The chemical problem at this site was a surface of mixed character: strands and helices in which exposed hydrophobic side chains lay among charges and backbone groups available for hydrogen bonding. The target was a YgiT-type zinc finger domain-containing protein from Clostridia, possibly just one domain of it, and the binder was a nanobody. All the structures, and every gain or loss described here, were computed rather than measured.

Target sequence: MKNDQSICPVCGGTLEEKLIQLDFRYKGRLIVIEGVPAQVCKDCGEQLISARTSKDIDVLLDSDIKPIKQINVPVLPFRHIAQA

Starting nanobody, numbered sequentially along the chain: QVQLVESGGGLVQAGGSLRLSCAASGRTFSIVSMGWFRQAPGKEREIVGAINLGNGVKYYADSVRGRVTISRDYAQNTVYLQMNSLKPEDTAVYYCAAQVDPSRNMFTDASGVDYWGQGTQVTVSS

Co-folded model of the target and the binder:
């Protein structure tokens, strides 16, 4: 049981192979990488990646590859919110 | 500029459990990922697992997968290693590790580590 890679190490649930989206803060910018291979627990949502996938992300973050798209991200100023 | 202090090591019987803690201080907002390594006598330091503190993604080494869990508290200054079903081969000094280099997602070996803790001994008796 402990060696079955389909079993979530956090909750004991079922891990599914999925392509996920991860965001990174890189050199003062927000970078989003889509299509990252991961195991995701269907029960608790835990996300695990392999060492190879993590190293591939590092290479991608350091590359000159042109982004496939741009997204708009709202930037909000901090302020206290009055309550009724 | 980051200090890491491990605690929670000790002697435990095979099949038992132990929870290690790593408290970070100093410039903690600069930490990108944290994790755990271990070193048995006469062996090289090896990764146990890591977590990216920004996006929450985790990695576990195959040798411990299914037996360990990395977690953090809400303050994000403390990271835990929960170890279950311990075996005598898990006997080692366990080190907390931190990465502050923002050009990497998360370390998966020692080359990505910027700061090390002092280590805490875990001894698993048969």
């Amino acid at each position: 049981m402990k060696n079955d890679q389909s079993i979530c190490p956090v909750c004991g649930g079922t891990l599914e192979e999925k392509l996920i989206q991860l965001d990174f803060r890189y050199k003062g910018r927000l970078i989003v990488i889509e299509g990252v291979p991961a195991q995701v627990c269907k029960d608790c949502g835990e996300q695990l990646i392999s060492a190879r996938t993590s190293k591939d992300i590092d290479v991608l973050l350091d590359s000159d590859i042109k982004p496939i798209k741009q997204i708009n991200v709202p930037v909000l100023p901090f302020r206290h919110i009055a309550q009724a | 500029q980051v200090q890491l202090v491990e605690s929670g090591g000790g002697l435990v019987q095979a099949g038992g459990s132990l929870r290690l803690s790593c408290a970070a201080s100093g410039r903690t907002f600069s930490i990108v990922s944290m994790g755990w390594f271990r070193q048995a006598p006469g062996k090289e330091r090896e990764i146990v697992g890591a977590i990216n503190l920004g996006n929450g993604v985790k990695y576990y080494a195959d040798s411990v997968r299914g037996r360990v869990t990395i977690s953090r508290d809400y303050a994000q200054n403390t990271v835990y290693l929960q170890m279950n079903s311990l075996k005598p081969e898990d006997t080692a000094v366990y080190y907390c590790a931190a990465q502050v280099d923002p050009s990497r997602n998360m370390f998966t070996d020692a080359s990505g580590v910027d700061y090390w803790g002092q280590g805490t001994q875990v001894t698993v008796s048969s």

In the starting model, CDR2 ran along the target strand carrying E46 to I49, while CDR3 lay against target F24, Y26 and the helix from A51 to D58. Framework residues reached target Q5, P9, V10, Q39 and L48. This design served as the first lead.

Swapped into the current lead, N52D+Y59P sharply impaired predicted binding. In CDR2, N52 had only grazed target F24, whereas Y59 had rested on target S50 and A51. The mutant could not be placed reliably. Proline may have distorted the neighbouring strand pairing, but the new charge could also have been responsible.

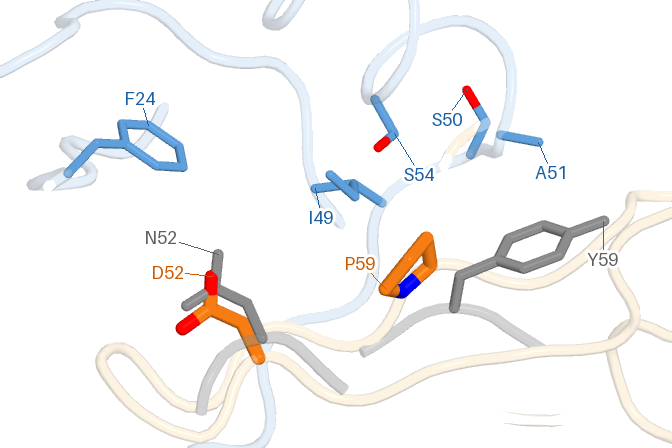
N52D+Y59P near target F24, S50 and A51, with old side chains in gray, new ones in orange and target residues in blue. The close-ups each come from a single predicted structure, whose polar contacts are dashed; the text counts only contacts that most of the models share.

The calculations placed K58R+T108I below the current lead. In CDR2, arginine kept the salt bridge to target E46 and the backbone pairing with Q47 and I49, but packed against target V10 and L48 instead of E46. In CDR3, I108 added target K55 to its contact with A51. Nothing here clearly explained the decline.

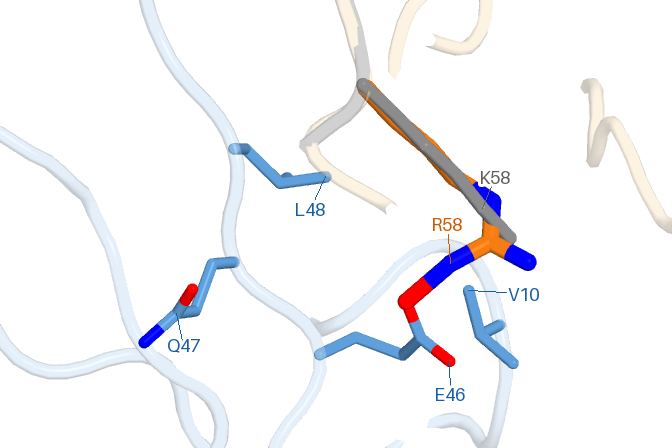
K58R with target V10, E46, Q47 and L48.

Applied to the current lead, V57I+K58I was predicted to disfavor binding. V57 had nestled among target L22, Q47 and I49, and no dependable pose emerged for the mutant. Isoleucine at 58 could not form the salt bridge to target E46, a plausible cost, though not separable from the added bulk at 57.

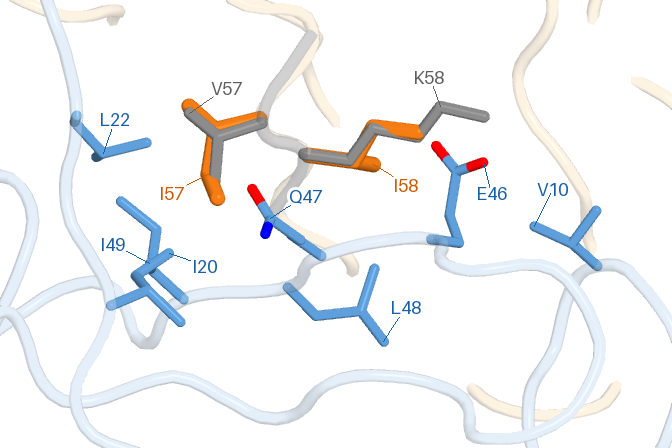
V57I+K58I with target L22, E46, Q47 and I49.

Q99V brought a predicted gain in affinity. Neither glutamine nor valine at this CDR3 position touched the target consistently, but binder P102 now packed against target Y26. I would infer an indirect effect on the shape of the loop. The mutant became the current lead.

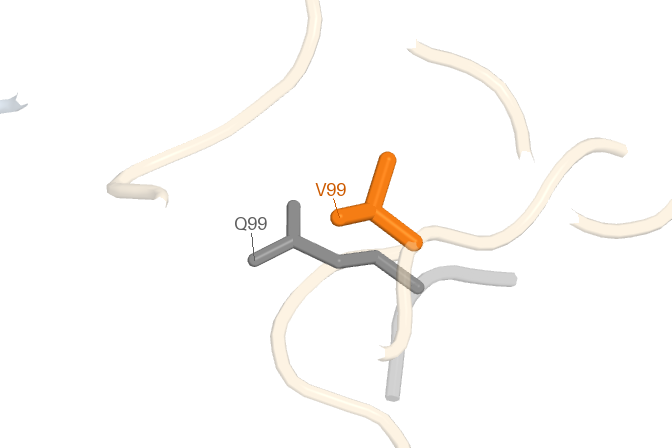
Q99V, with no target residue close enough to be drawn.

Introducing M106L+F107P boosted modelled binding. In CDR3, M106 had only brushed target I49, S54 and D58, whereas leucine settled against I49 and S54. Position 107 made no lasting contact in either form, and binder R104 lost a salt bridge to target D58. A better-fitting hydrophobe, a stiffer loop or both may have outweighed that loss. Both mutations were carried forward.

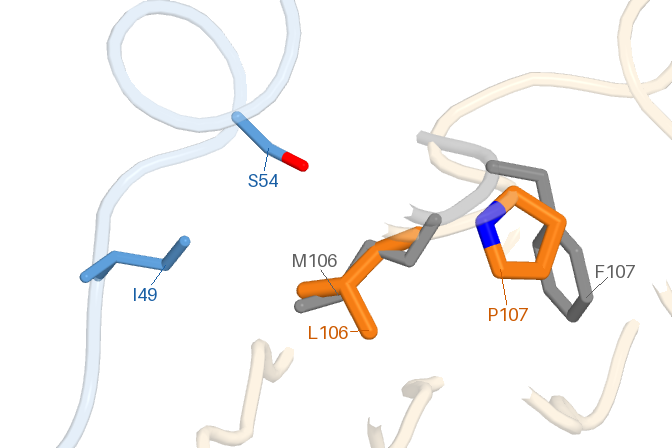
M106L+F107P with target I49 and S54.

N105H+D109T came out below the current lead in predicted binding. Histidine preserved the asparagine's contacts with target F24, S54, I57 and D58, even adding a hydrogen bond to the S54 backbone. Threonine, however, gave up the salt bridge to target K55, while binder L106 left target S54 and T108 left A51. This end of CDR3 seemed to have loosened.

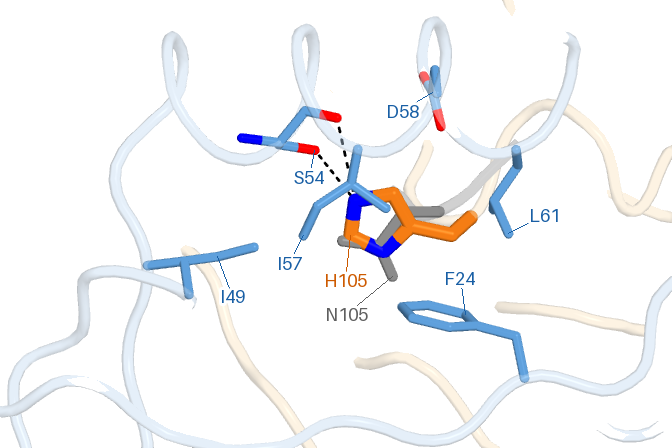
N105H with target F24, S54, I57 and D58.

In the model, N52F+S103A strongly disfavored binding. F52 packed against target F24, but alanine only skimmed target Y26 and K27 where serine had lain against Y26 and L61. Binder P102, L106 and T108 also lost their hold on target Y26, I49 and A51, respectively. One improved aromatic contact apparently could not pay for a disturbed CDR3.

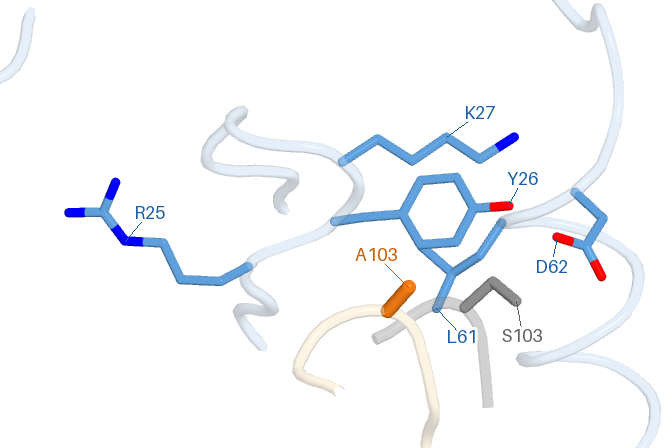
S103A with target Y26, K27 and L61.

For V57F+D109L, the prediction was a large loss of affinity. The mutant had no trustworthy pose. Phenylalanine may have been too big for the valine's place among target L22, Q47 and I49, and leucine could not replace the charge pairing with target K55.

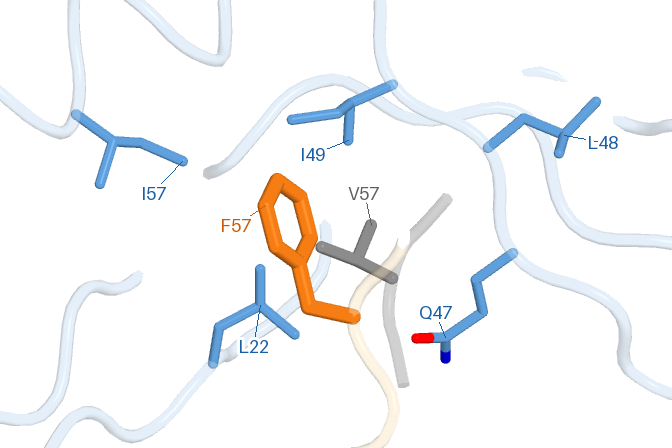
V57F with target L22, Q47 and I49.

Placed in the current lead, N55D severely impaired predicted binding. This CDR2 asparagine had packed on target L22 and hydrogen-bonded to the backbone of D23; with aspartate, no convincing complex was found. The two side chains are nearly the same shape, so I suspect the loss of the amide donor and the arrival of a negative charge beside target D23.

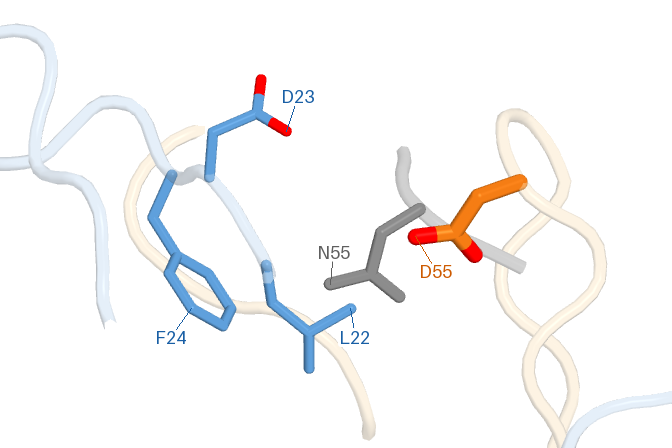
N55D with target L22, D23 and F24.

The calculations put N55I far below the current lead. Isoleucine packed on target L22 and F24, but the hydrogen bond to the D23 backbone disappeared. Binder V57 also lost target Q47, and N105 lost target I57. Since this mutant introduced no charge, the amide itself appeared to matter more than extra hydrophobic contact.

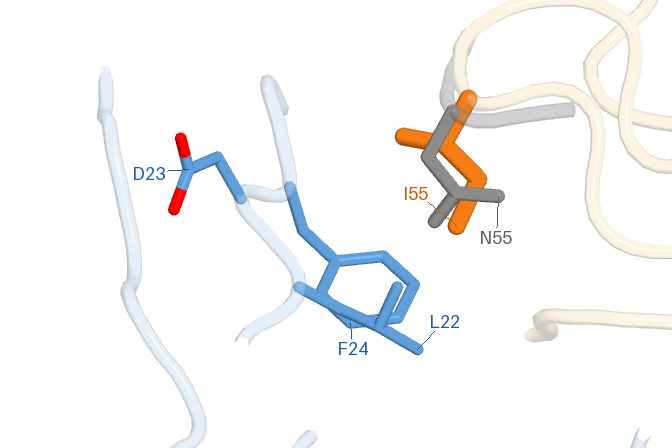
N55I with target L22, D23 and F24.

Applied to the current lead, S103D was computed to disfavor binding heavily. Aspartate still lay on target Y26, but no longer on L61, and its carboxylate came close to target D62. Repulsion between the two acids was the likely cost.

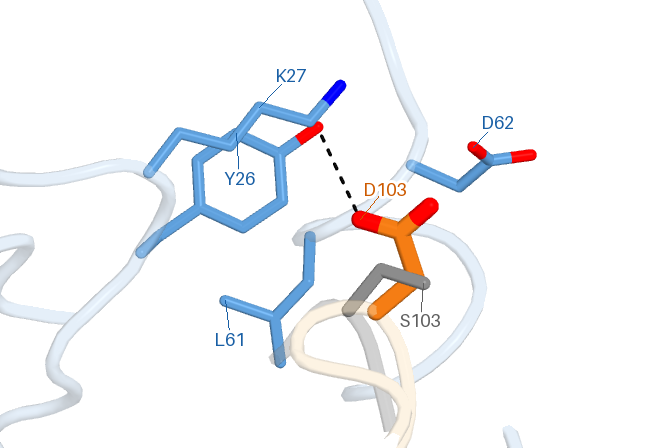
S103D with target Y26, L61 and D62.

K58T+L106H carried a large predicted affinity loss. Threonine maintained the backbone pairing but reduced the salt bridge with target E46 to a hydrogen bond. Histidine stayed on target I49 and hydrogen-bonded to S54, while binder T108 lost target A51. The new polar contacts were probably poor substitutes for a charge pair and aliphatic packing.

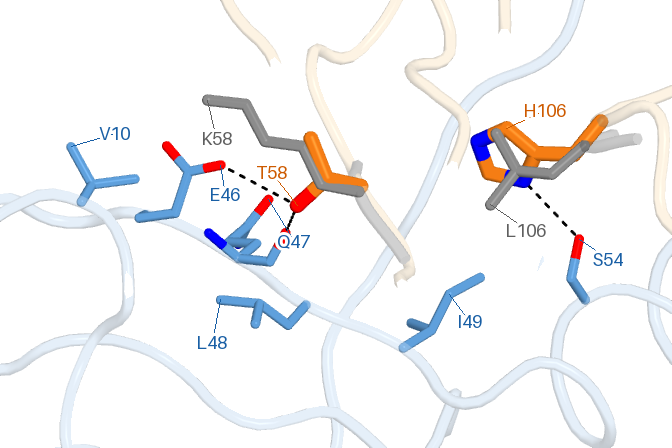
K58T+L106H with target E46, Q47, I49 and S54.

Swapped into the current lead, N105S+T108V boosted predicted binding. Serine retained the asparagine's packing on target F24 and I57 and its polar contacts, adding hydrogen bonds to D58 and the S54 backbone. Valine, much the same shape as threonine, packed on target K55 as well as A51. Both looked well suited to the helix, though their contributions could not be separated. This mutant became the current lead.

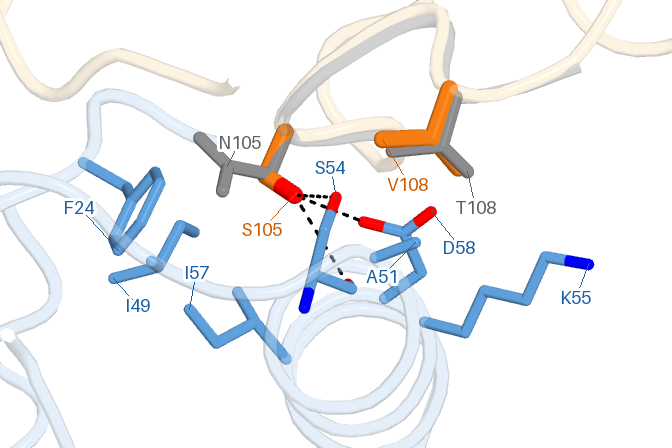
N105S+T108V with target F24, A51, S54, K55, I57 and D58.

Modelling placed S105I+L106F well below the current lead, by a large margin. Isoleucine still packed on target F24 and I57 and kept the backbone bond to D58, but the serine's other hydrogen bonds were gone. F106 touched target I49 and S54 as leucine had, yet binder V108 lost target A51. Added bulk may have pushed the loop off the helix.

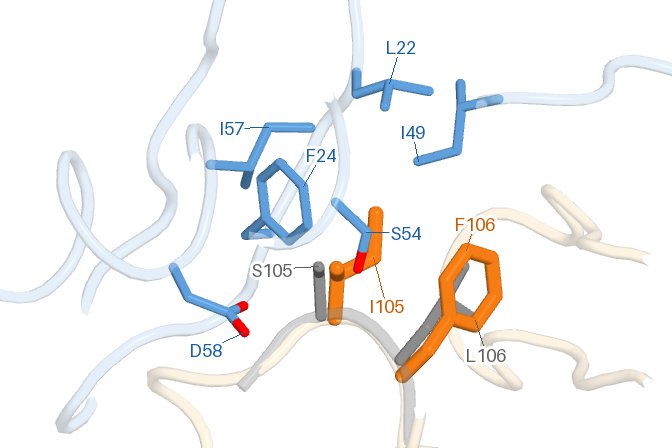
S105I+L106F with target F24, I49, S54, I57 and D58.

S105D+L106W was predicted to disfavor binding strongly. Its pose was too uncertain to read contacts from. Aspartate would have faced target D58, previously a hydrogen-bond partner of the serine, and tryptophan may have overfilled the space by target I49 and S54.

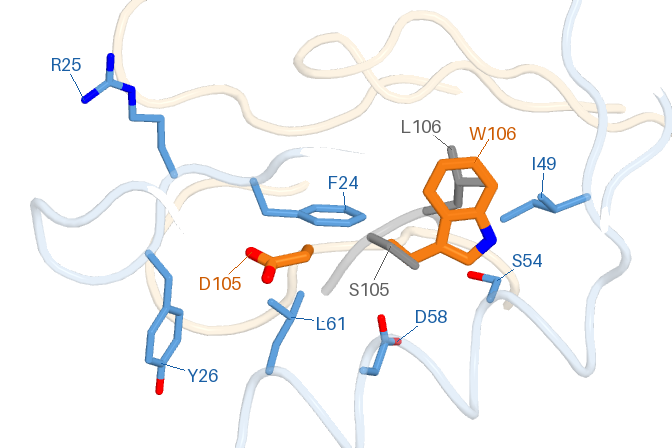
S105D+L106W overlaid on the lead's pose, with target F24, I49, S54 and D58.

With N55E+D109N, computed affinity fell steeply. Glutamate kept the packing on target L22 and a hydrogen bond to the D23 backbone, but brought its charge close to that aspartate, and binder V57 lost target Q47. N109 made only glancing contact with target K55. The pair thus seemed to add a repulsion while removing an attraction.

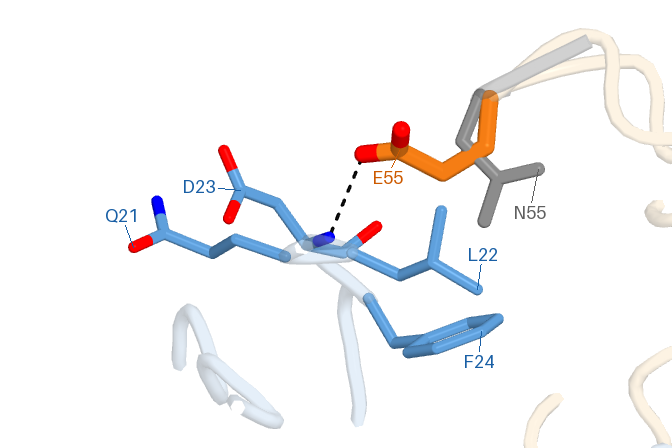
N55E with target L22, D23 and F24.

Introduced into the current lead, P102I impaired predicted binding. Isoleucine reached target R25 as well as Y26, but neighbouring binder S103 came off Y26. Proline's rigidity had perhaps held both loop residues against the ring.

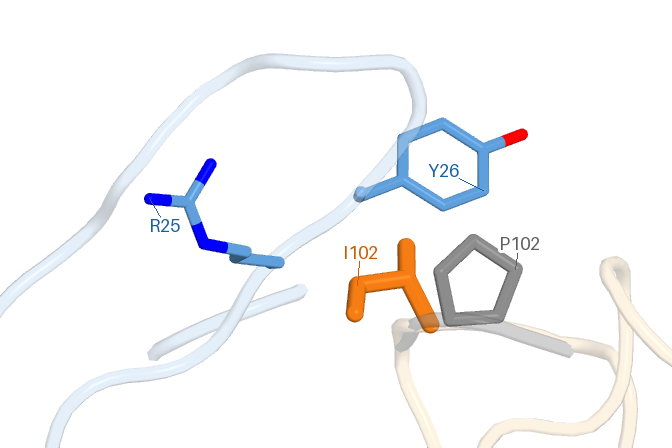
P102I with target R25 and Y26.

The best design was therefore Q99V+N105S+M106L+F107P+T108V, with every retained mutation in CDR3. Its predicted binding was far better than that of the starting nanobody, although the modelled interface was only moderately confident.

Final sequence: QVQLVESGGGLVQAGGSLRLSCAASGRTFSIVSMGWFRQAPGKEREIVGAINLGNGVKYYADSVRGRVTISRDYAQNTVYLQMNSLKPEDTAVYYCAAVVDPSRSLPVDASGVDYWGQGTQVTVSS

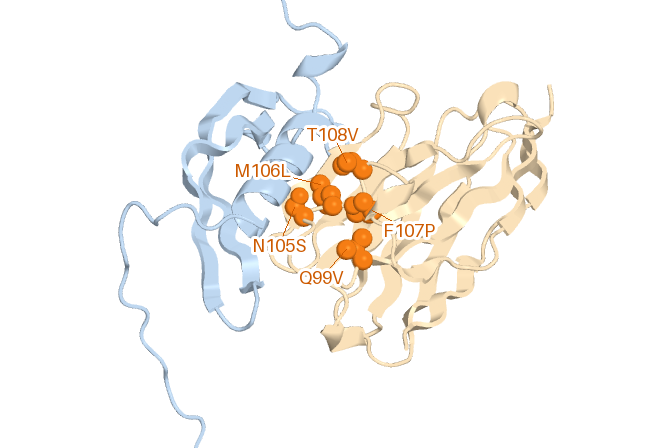
The whole final complex, with the target in pale blue, the binder in pale orange and side chains differing from the start as orange spheres.

Taken together, the predictions favored keeping CDR2 intact: the neutral amide of N55 at the target D23 backbone, a compact V57 among target L22, Q47 and I49, and K58 pairing with the target strand and its E46. Binder Y59 covered target S50 and A51, with untested framework support from Y60, R65 and T69.

In CDR3, they favored P102 and S103 against target Y26, a small hydroxyl at 105 beside target S54 and D58, modest aliphatic side chains at 106 and 108 against target I49 and A51, and D109 opposite target K55. V99 and P107 may have shaped the loop from outside the interface. Many of these preferences rested on paired mutations and so remained inferences. The things to avoid, by these predictions, were acids near target D23, D58 or D62, bulky rings at binder 57 and 106, and any trade of an established hydrogen bond or either remaining salt bridge for extra hydrophobic contact.